# A minibinder for the pyrroline-5-carboxylate reductase dimerisation domain-containing protein of Micropruina glycogenica

## The starting design

The starting design is an 82-residue minibinder that lays its fifth strand alongside a strand of the target, a pyrroline-5-carboxylate reductase dimerisation domain-containing protein from Micropruina glycogenica. Every structure and effect described here is computed rather than measured.

Target sequence: MAEVSRGIPAVSVANRAGLTPVFPPGGAADELFDRLGSTLPVASEQVLDATSVASATVAVYFAYLTAISDWVTAQGLPPEHPRRLVGAVFTGVNADLAEPAGFDELARHHATPGGQNERLLAGVRAAGVYDSIARELDRLLKA

Starting binder sequence: MKTLKEFLEEEEKEYYEDNGILSVTFKTENVEKILEKKGNYLSIYAFNYKTGKESKILIYVEEPPALFKAILELEDFLEIFE

Binder residues Glu54, Lys56, Leu58 and Tyr60 form backbone hydrogen bonds with target Glu3, Ser5 and Gly7. Between them, binder Ile57 rests on target Ala28, Ala29 and Leu32, and Ile59 on Pro9 and Phe33. Leu67, in the binder's second helix, also meets Phe33, while Leu74, in the C-terminal loop, lies against target Arg35 and Leu36.

Each candidate is built from and compared with the parent sequence, meaning the best design up to that point. Changes always refer to binder residues.

## The paired strand and the C-terminal loop

The first candidate changes Ile57 to Ala, Glu63 to Lys, Ile71 to Val and Phe77 to Val. In silico, its affinity falls far below that of the parent sequence. No reliable binding arrangement emerges. Alanine is probably too short to cover target Ala28, Ala29 and Leu32 as Ile57 does, although the other changes may share the blame.

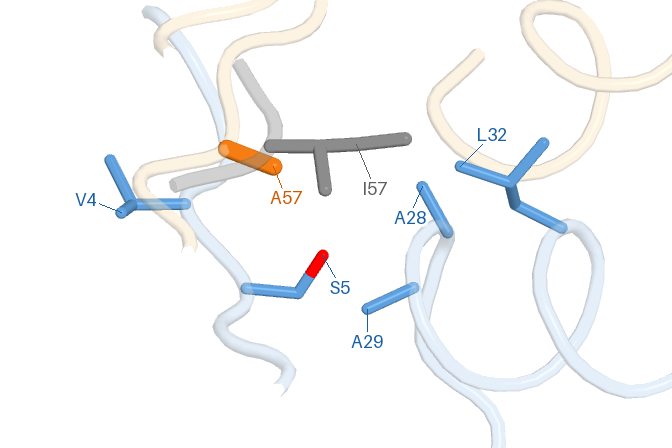
Ile57 to Ala, overlaid on the parent's pose near target Ala28, Ala29 and Leu32, with the old side chain gray, the new one orange and target residues blue. Each close-up shows one of several predicted models, with close polar atoms joined by dashes; some don't hold up in repeat predictions, and the text doesn't count them.

With Glu54 to Arg and Tyr60 to Glu, predicted recognition of the target improves. Both strand positions keep their backbone bonds, to target Glu3 and Gly7 respectively, though position 54 loses Met1. Binder Leu58 leaves Val4, while Phe81 gains packing on Ala28 and a backbone hydrogen bond to Glu31. The new charges may suit nearby target Glu3 and Arg6, but no salt bridge appears to confirm this. Both changes enter the parent sequence.

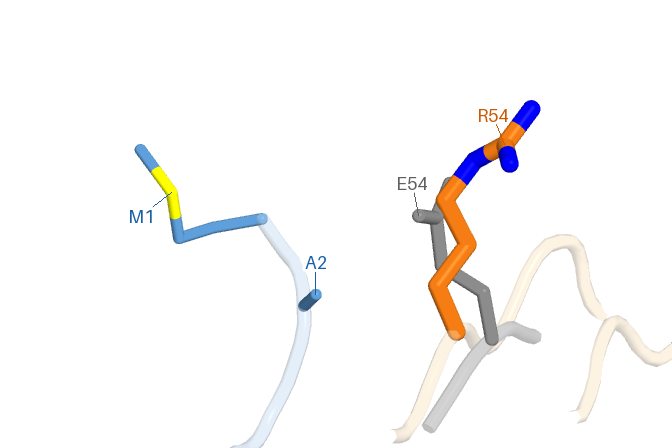
Glu54 to Arg, beside target Met1 and Ala2.

The thing to know about combining Ile57 to Leu, Ile59 to Asn, Ile80 to Asp and Phe81 to Arg is that it greatly weakens the modelled interaction. The binder has no dependable placement. Asn59 brings a polar amide to the position covering target Pro9 and Phe33, and charges replace the hydrophobic loop residues that lie on the helix from Ala28 to Arg35. Too much nonpolar contact is plausibly removed at once.

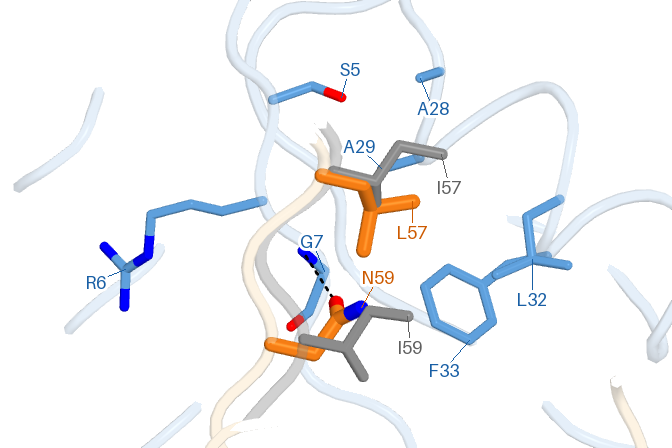
Ile57 to Leu and Ile59 to Asn, with target Ala28, Ala29, Leu32 and Phe33.

The next candidate takes Lys56 to Leu, Ile57 to Leu, Ile59 to Tyr and Leu74 to Gly. Its computed affinity drops sharply, again without a settled complex. Gly74 has no side chain to offer target Leu36. Leucine and tyrosine are still largely hydrophobic, but they may fit the surface around Leu32 and Phe33 less well than the isoleucines, whose branching near the backbone also favors a strand.

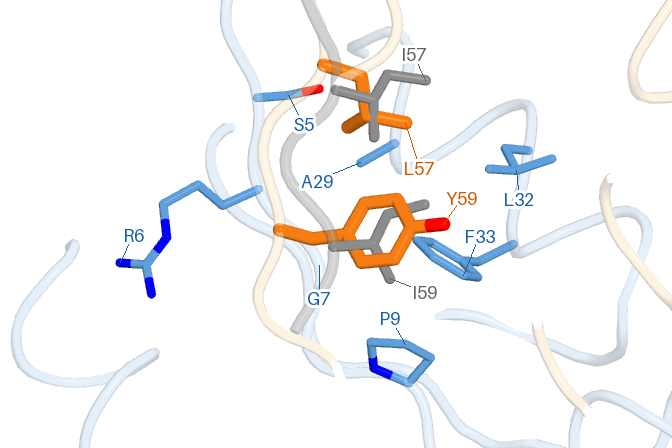
Ile57 to Leu and Ile59 to Tyr, near target Pro9, Ala29, Leu32 and Phe33.

With Ser55 to Tyr and Ile80 to Leu, predicted recognition is about equal to that of the parent sequence. The tyrosine packs against target Glu3, which serine only brushes. Leu80, however, merely grazes Glu31 and Leu32, where isoleucine sits against both and Arg35, and binder Phe81 loses its bond to Glu31. Gain and loss may cancel, and neither change is kept.

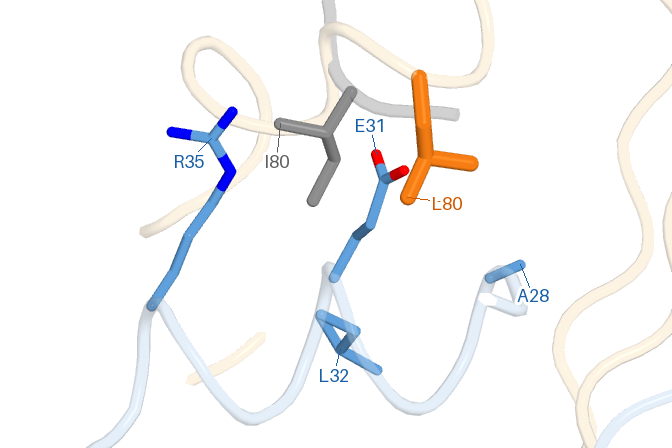
Ile80 to Leu, facing target Glu31, Leu32 and Arg35.

## The second helix and the positions flanking it

Changing Lys53 to Leu, Ser55 to Arg, Glu63 to Leu and Ala70 to Val greatly weakens the predicted interaction. The new contacts look attractive: Arg55 forms salt bridges with target Glu3 and Glu31, and Val70 packs on Leu36. Position 53 remains marginal and position 63 loses its light touch on Val11. Elsewhere, binder Leu67 leaves Phe33, Leu74 leaves Leu36 and Phe81 loses its bond to Glu31. Exposed salt bridges may be poor compensation for lost hydrophobic packing.

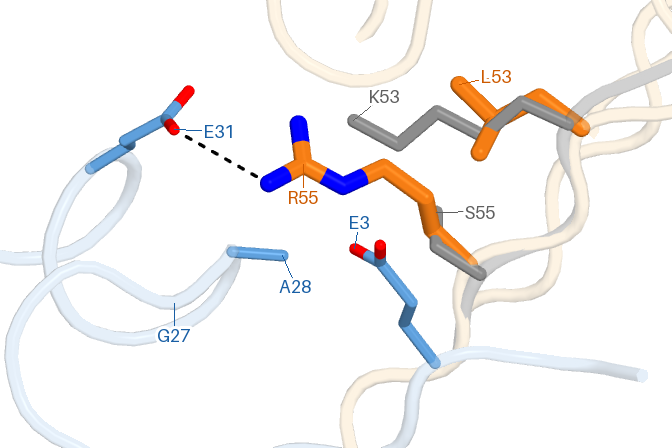
Ser55 to Arg and Lys53 to Leu, with target Glu3, Ala28 and Glu31.

Another candidate combines Ser55 to Tyr, Leu58 to Asn, Ala70 to Leu and Phe81 to Asn. In silico, its affinity improves on the parent sequence. Tyr55 covers target Glu3 and Ala28, and Leu70 fills out against Ala14 and Leu36, which alanine scarcely reaches. Asn58 preserves the backbone bonds to Ser5 and Gly7.

Asn81 gives up the phenylalanine's contacts, and the loop's packing shifts: binder Phe77 settles on target Glu31 and Leu32, while Leu74, Asp76 and Ile80 lose contacts. Binder Glu62 also gains Val11. The larger side chains at 55 and 70 may help, but neither is tested alone. All four changes are carried forward.

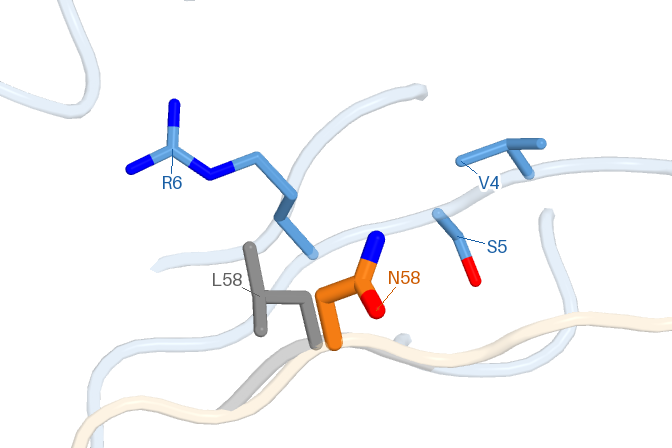
Leu58 to Asn, next to target Val4, Ser5 and Arg6.

Reversing two of these, Asn58 to Leu and Asn81 to Phe, gives poorer predicted recognition. Leu58 adds packing on target Arg6, Phe81 returns to Ala28 and Glu31, and the loop regains Arg35. Yet binder Leu67 loses Phe33, Ile71 loses Leu32 and Phe77 loses Glu31. At least one asparagine therefore appears useful, perhaps by letting the second helix sit closer. Both stay.

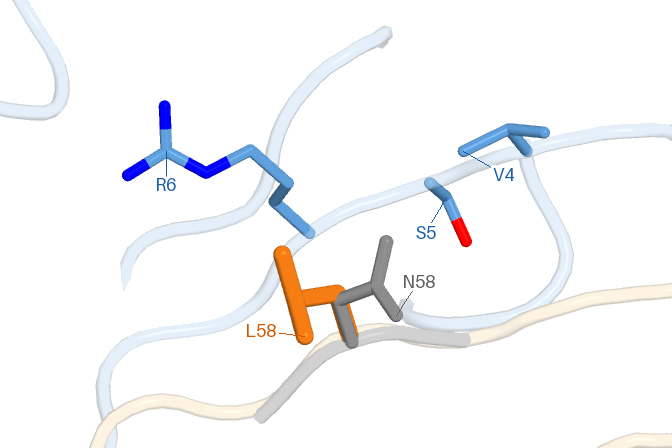
Asn58 to Leu, alongside target Val4, Ser5 and Arg6.

Together, Tyr55 to Asn, Lys56 to Phe, Ile57 to Ala and Leu70 to Trp severely weaken the modelled interaction, and no trustworthy complex forms. Both side chains that cover target Ala28 shrink, while a bulky indole replaces the leucine against Ala14 and Leu36. Either lost packing or crowding could be responsible.

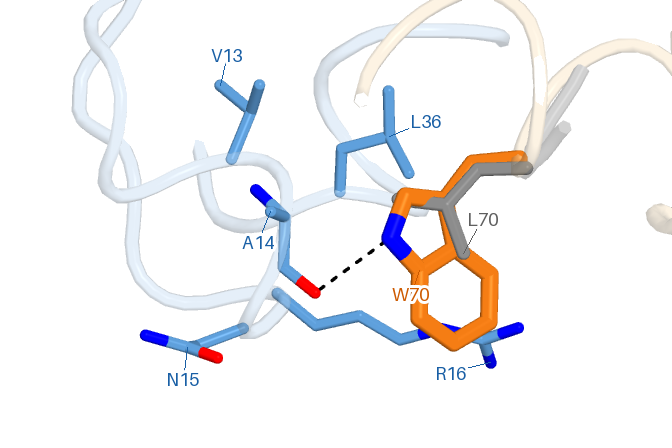
Leu70 to Trp, near target Val13, Ala14, Arg16 and Leu36.

For Leu74 to Tyr with Phe77 to Met, computed affinity declines relative to the parent sequence. Tyr74 hydrogen-bonds to target Arg16, where leucine only skims Leu32 and Arg35. Met77 keeps Leu32 and trades Glu31 for Arg35 and Leu36. Meanwhile binder Glu62, Leu70 and Ile71 lose Val11, Ala14 and Leu32 respectively, suggesting that the new loop contacts come at the helix's expense.

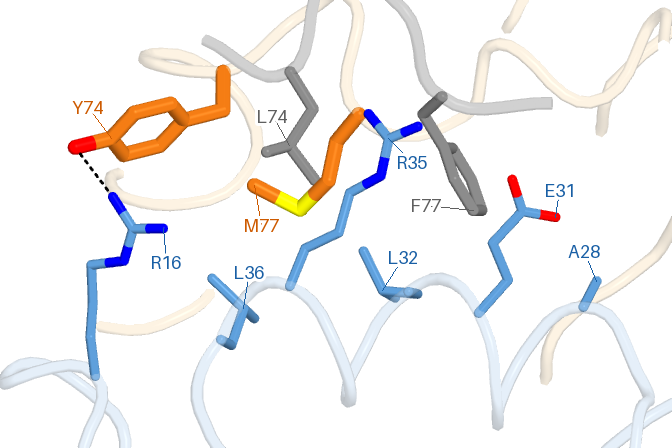
Phe77 to Met and Leu74 to Tyr, with target Arg16, Leu32, Arg35 and Leu36.

## The strand and its neighboring loops

In the candidate with Arg54 to Asn, Tyr55 to Leu, Lys56 to Pro and Phe77 to Arg, predicted recognition is far poorer, and the binder's position is uncertain. Proline is a likely culprit: it lacks a backbone amide hydrogen, and position 56 pairs through its backbone with target Glu3 and Ser5. The aromatic rings lying on Ala28 and Leu32 disappear too.

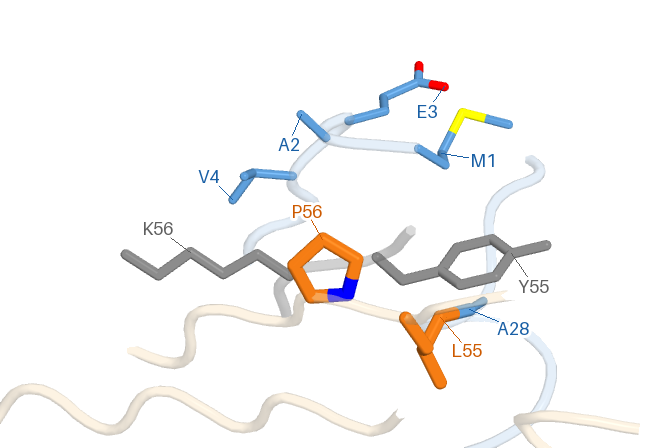
Lys56 to Pro and Tyr55 to Leu, beside target Ala2, Glu3, Val4 and Ala28.

The thing to know about Ile57 to Val, Glu60 to Asp, Ala66 to Leu and Phe77 to Tyr is that together they greatly weaken the predicted interaction. Val57 still meets target Ala28 and Ala29. Asp60 adds a salt bridge to Arg6, Leu66 reaches Pro9 and Val13, and Tyr77 hydrogen-bonds to the Ala28 backbone. Against this, binder Leu67 loses Phe33, Glu62 loses Val11 and Leu78 loses Ala28. Leu66 may displace its neighbor, though the contacts hardly explain so large a drop.

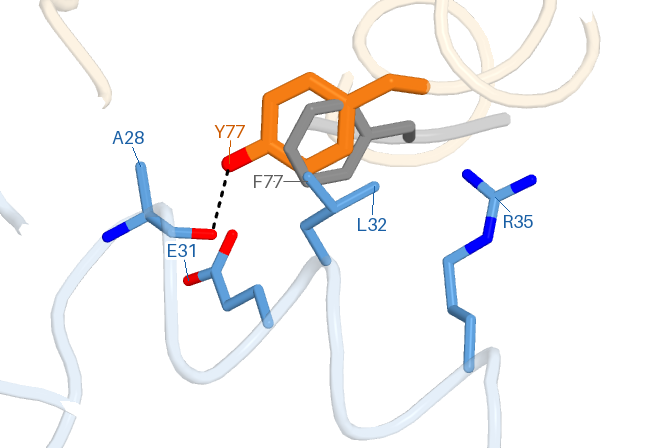
Phe77 to Tyr, against target Ala28, Glu31, Leu32 and Arg35.

With Lys56 to Met and Leu70 to Trp, affinity declines in silico. Met56 keeps the strand pairing and adds packing on target Val4. Trp70 gives up Ala14 but spreads across Pro9, Val13, Phe33 and Leu36. The contacts do not account for the decline, although the large ring may be awkward to accommodate.

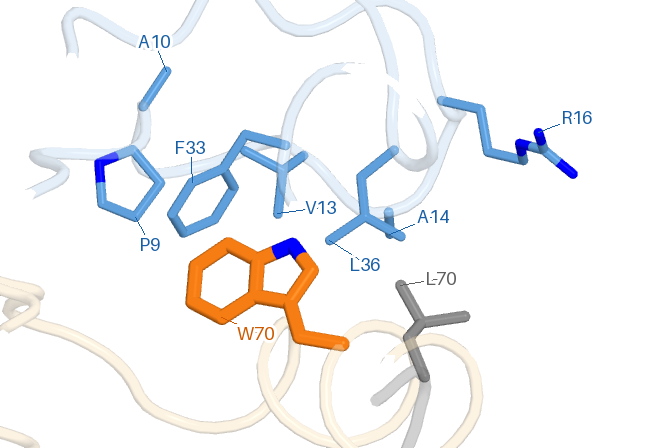
Leu70 to Trp, among target Pro9, Val13, Ala14, Phe33 and Leu36.

Changing Lys56 to Tyr and Ile57 to Tyr makes predicted recognition much poorer, with no convincing placement on the target. Adjacent strand side chains point in opposite directions, so the two rings face different surroundings. Position 57 faces the small target residues Ala28 and Ala29, close to the helix backbone, where a tyrosine may simply not fit.

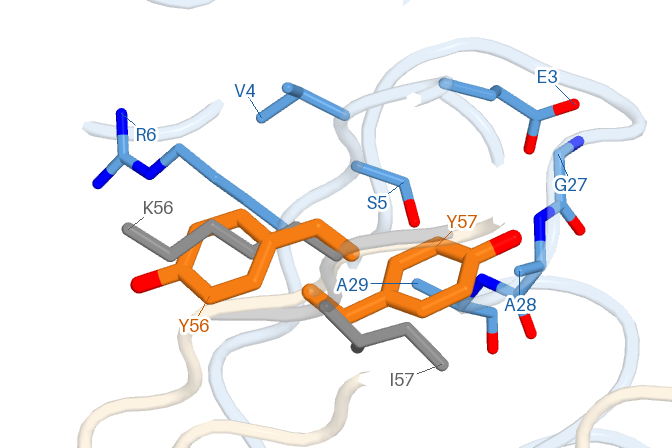
Ile57 to Tyr and Lys56 to Tyr, overlaid on the parent's pose near target Val4, Ala28 and Ala29.

The combination of Glu60 to Gly, Glu62 to Leu, Leu70 to Trp and Leu78 to Pro greatly weakens the modelled interaction. Flexible Gly60 loses the backbone bond to target Gly7, fraying the strand pairing. Leu62 moves from Val11 to Pro9, Trp70 exchanges Ala14 for Arg16, and Pro78 loses the hydrogen bond to Glu31 while packing on it and Arg35. Binder Val61, Leu67 and Ile71 also leave Pro9, Phe33 and Leu32, which suggests a broadly loosened interface.

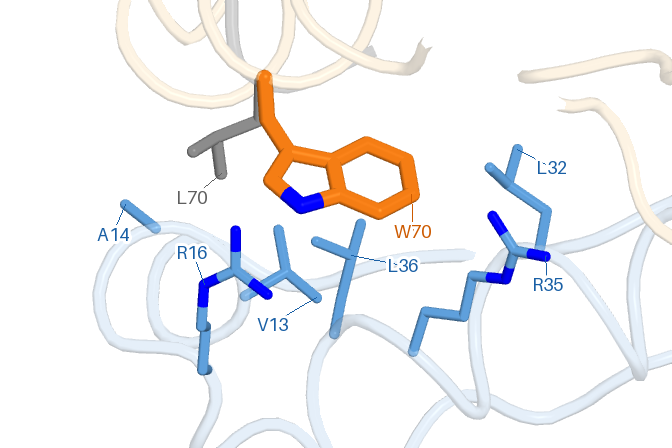
Leu70 to Trp, with target Ala14, Arg16 and Leu36.

A further candidate changes Ile44 to Leu, Gly52 to Lys, Lys56 to Ile and Val61 to Met. Its computed affinity improves on the parent sequence. Ile56 retains the backbone bonds and adds packing on target Ala2 and Val4, a plausible benefit from a hydrophobic residue that favors strands. Met61 stays on Pro9, while Leu44 and Lys52 make no consistent target contact. Binder Phe77 gains Arg35, though Glu62, Leu70 and Leu78 lose Val11, Leu36 and Ala28. Credit cannot be assigned to one change, and all four are kept.

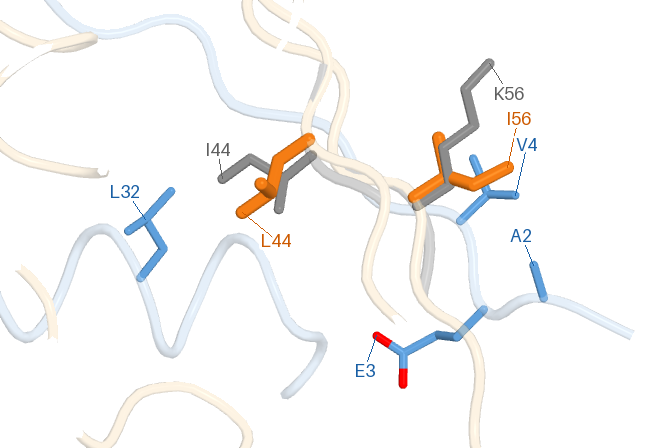
Lys56 to Ile and Ile44 to Leu, with target Ala2, Val4 and Leu32.

With Ile57 to Ser and Met61 to Ile, predicted recognition is far poorer, and no reliable complex emerges. Position 61 already accepts both valine and methionine against target Pro9, so suspicion falls mainly on the small, polar serine, which would leave Ala28, Ala29 and Leu32 poorly covered.

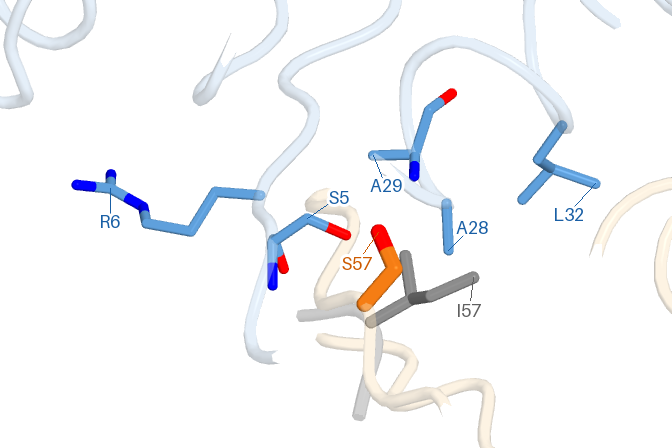
Ile57 to Ser, overlaid on the parent's pose near target Ala28, Ala29 and Leu32.

## The whole interface

The best design overall is the candidate that introduces Leu44, Lys52, Ile56 and Met61, having inherited Arg54, Tyr55, Asn58, Glu60, Leu70 and Asn81. It is predicted to bind far better than the starting design, with a confidently modelled interface.

Final binder sequence: MKTLKEFLEEEEKEYYEDNGILSVTFKTENVEKILEKKGNYLSLYAFNYKTKKRYIINIEMEEPPALFKLILELEDFLEINE

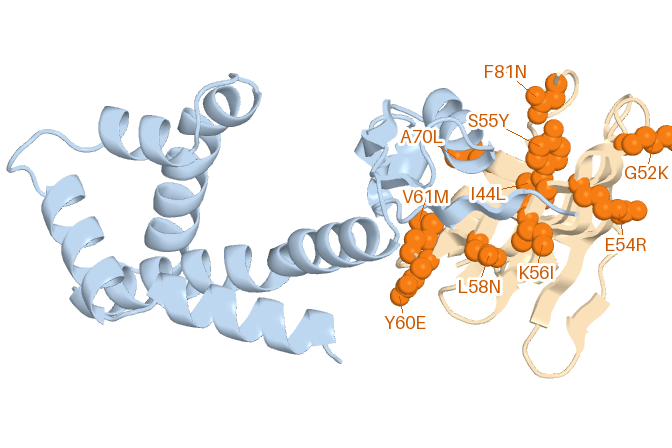
The final complex, with the target pale blue, the binder pale orange and side chains that differ from the start as orange spheres.

The predictions favor an unbroken strand pairing between binder positions 54, 56, 58 and 60 and target Glu3, Ser5 and Gly7. Side chains can vary there, with isoleucine at 56 adding cover for Ala2 and Val4, but proline at 56 and glycine at 60 appear only in much poorer candidates.

They also favor isoleucine at 57, against target Ala28, Ala29 and Leu32, and at 59, against Pro9 and Phe33. Every candidate replacing either fares far worse, although always with other changes present.

Around this center, the favored design has medium-sized hydrophobic residues: Met61 on target Pro9, Leu67 on Val13 and Phe33, Leu70 on Ala14 and Ile71 on Leu32. Aromatic Tyr55 and Phe77 cover Glu3 and the target helix, and binder Asp76 forms a salt bridge with Arg35. The predictions argue against tryptophan at 70, and against adding peripheral polar bonds at the cost of hydrophobic packing on target Leu32 and Phe33.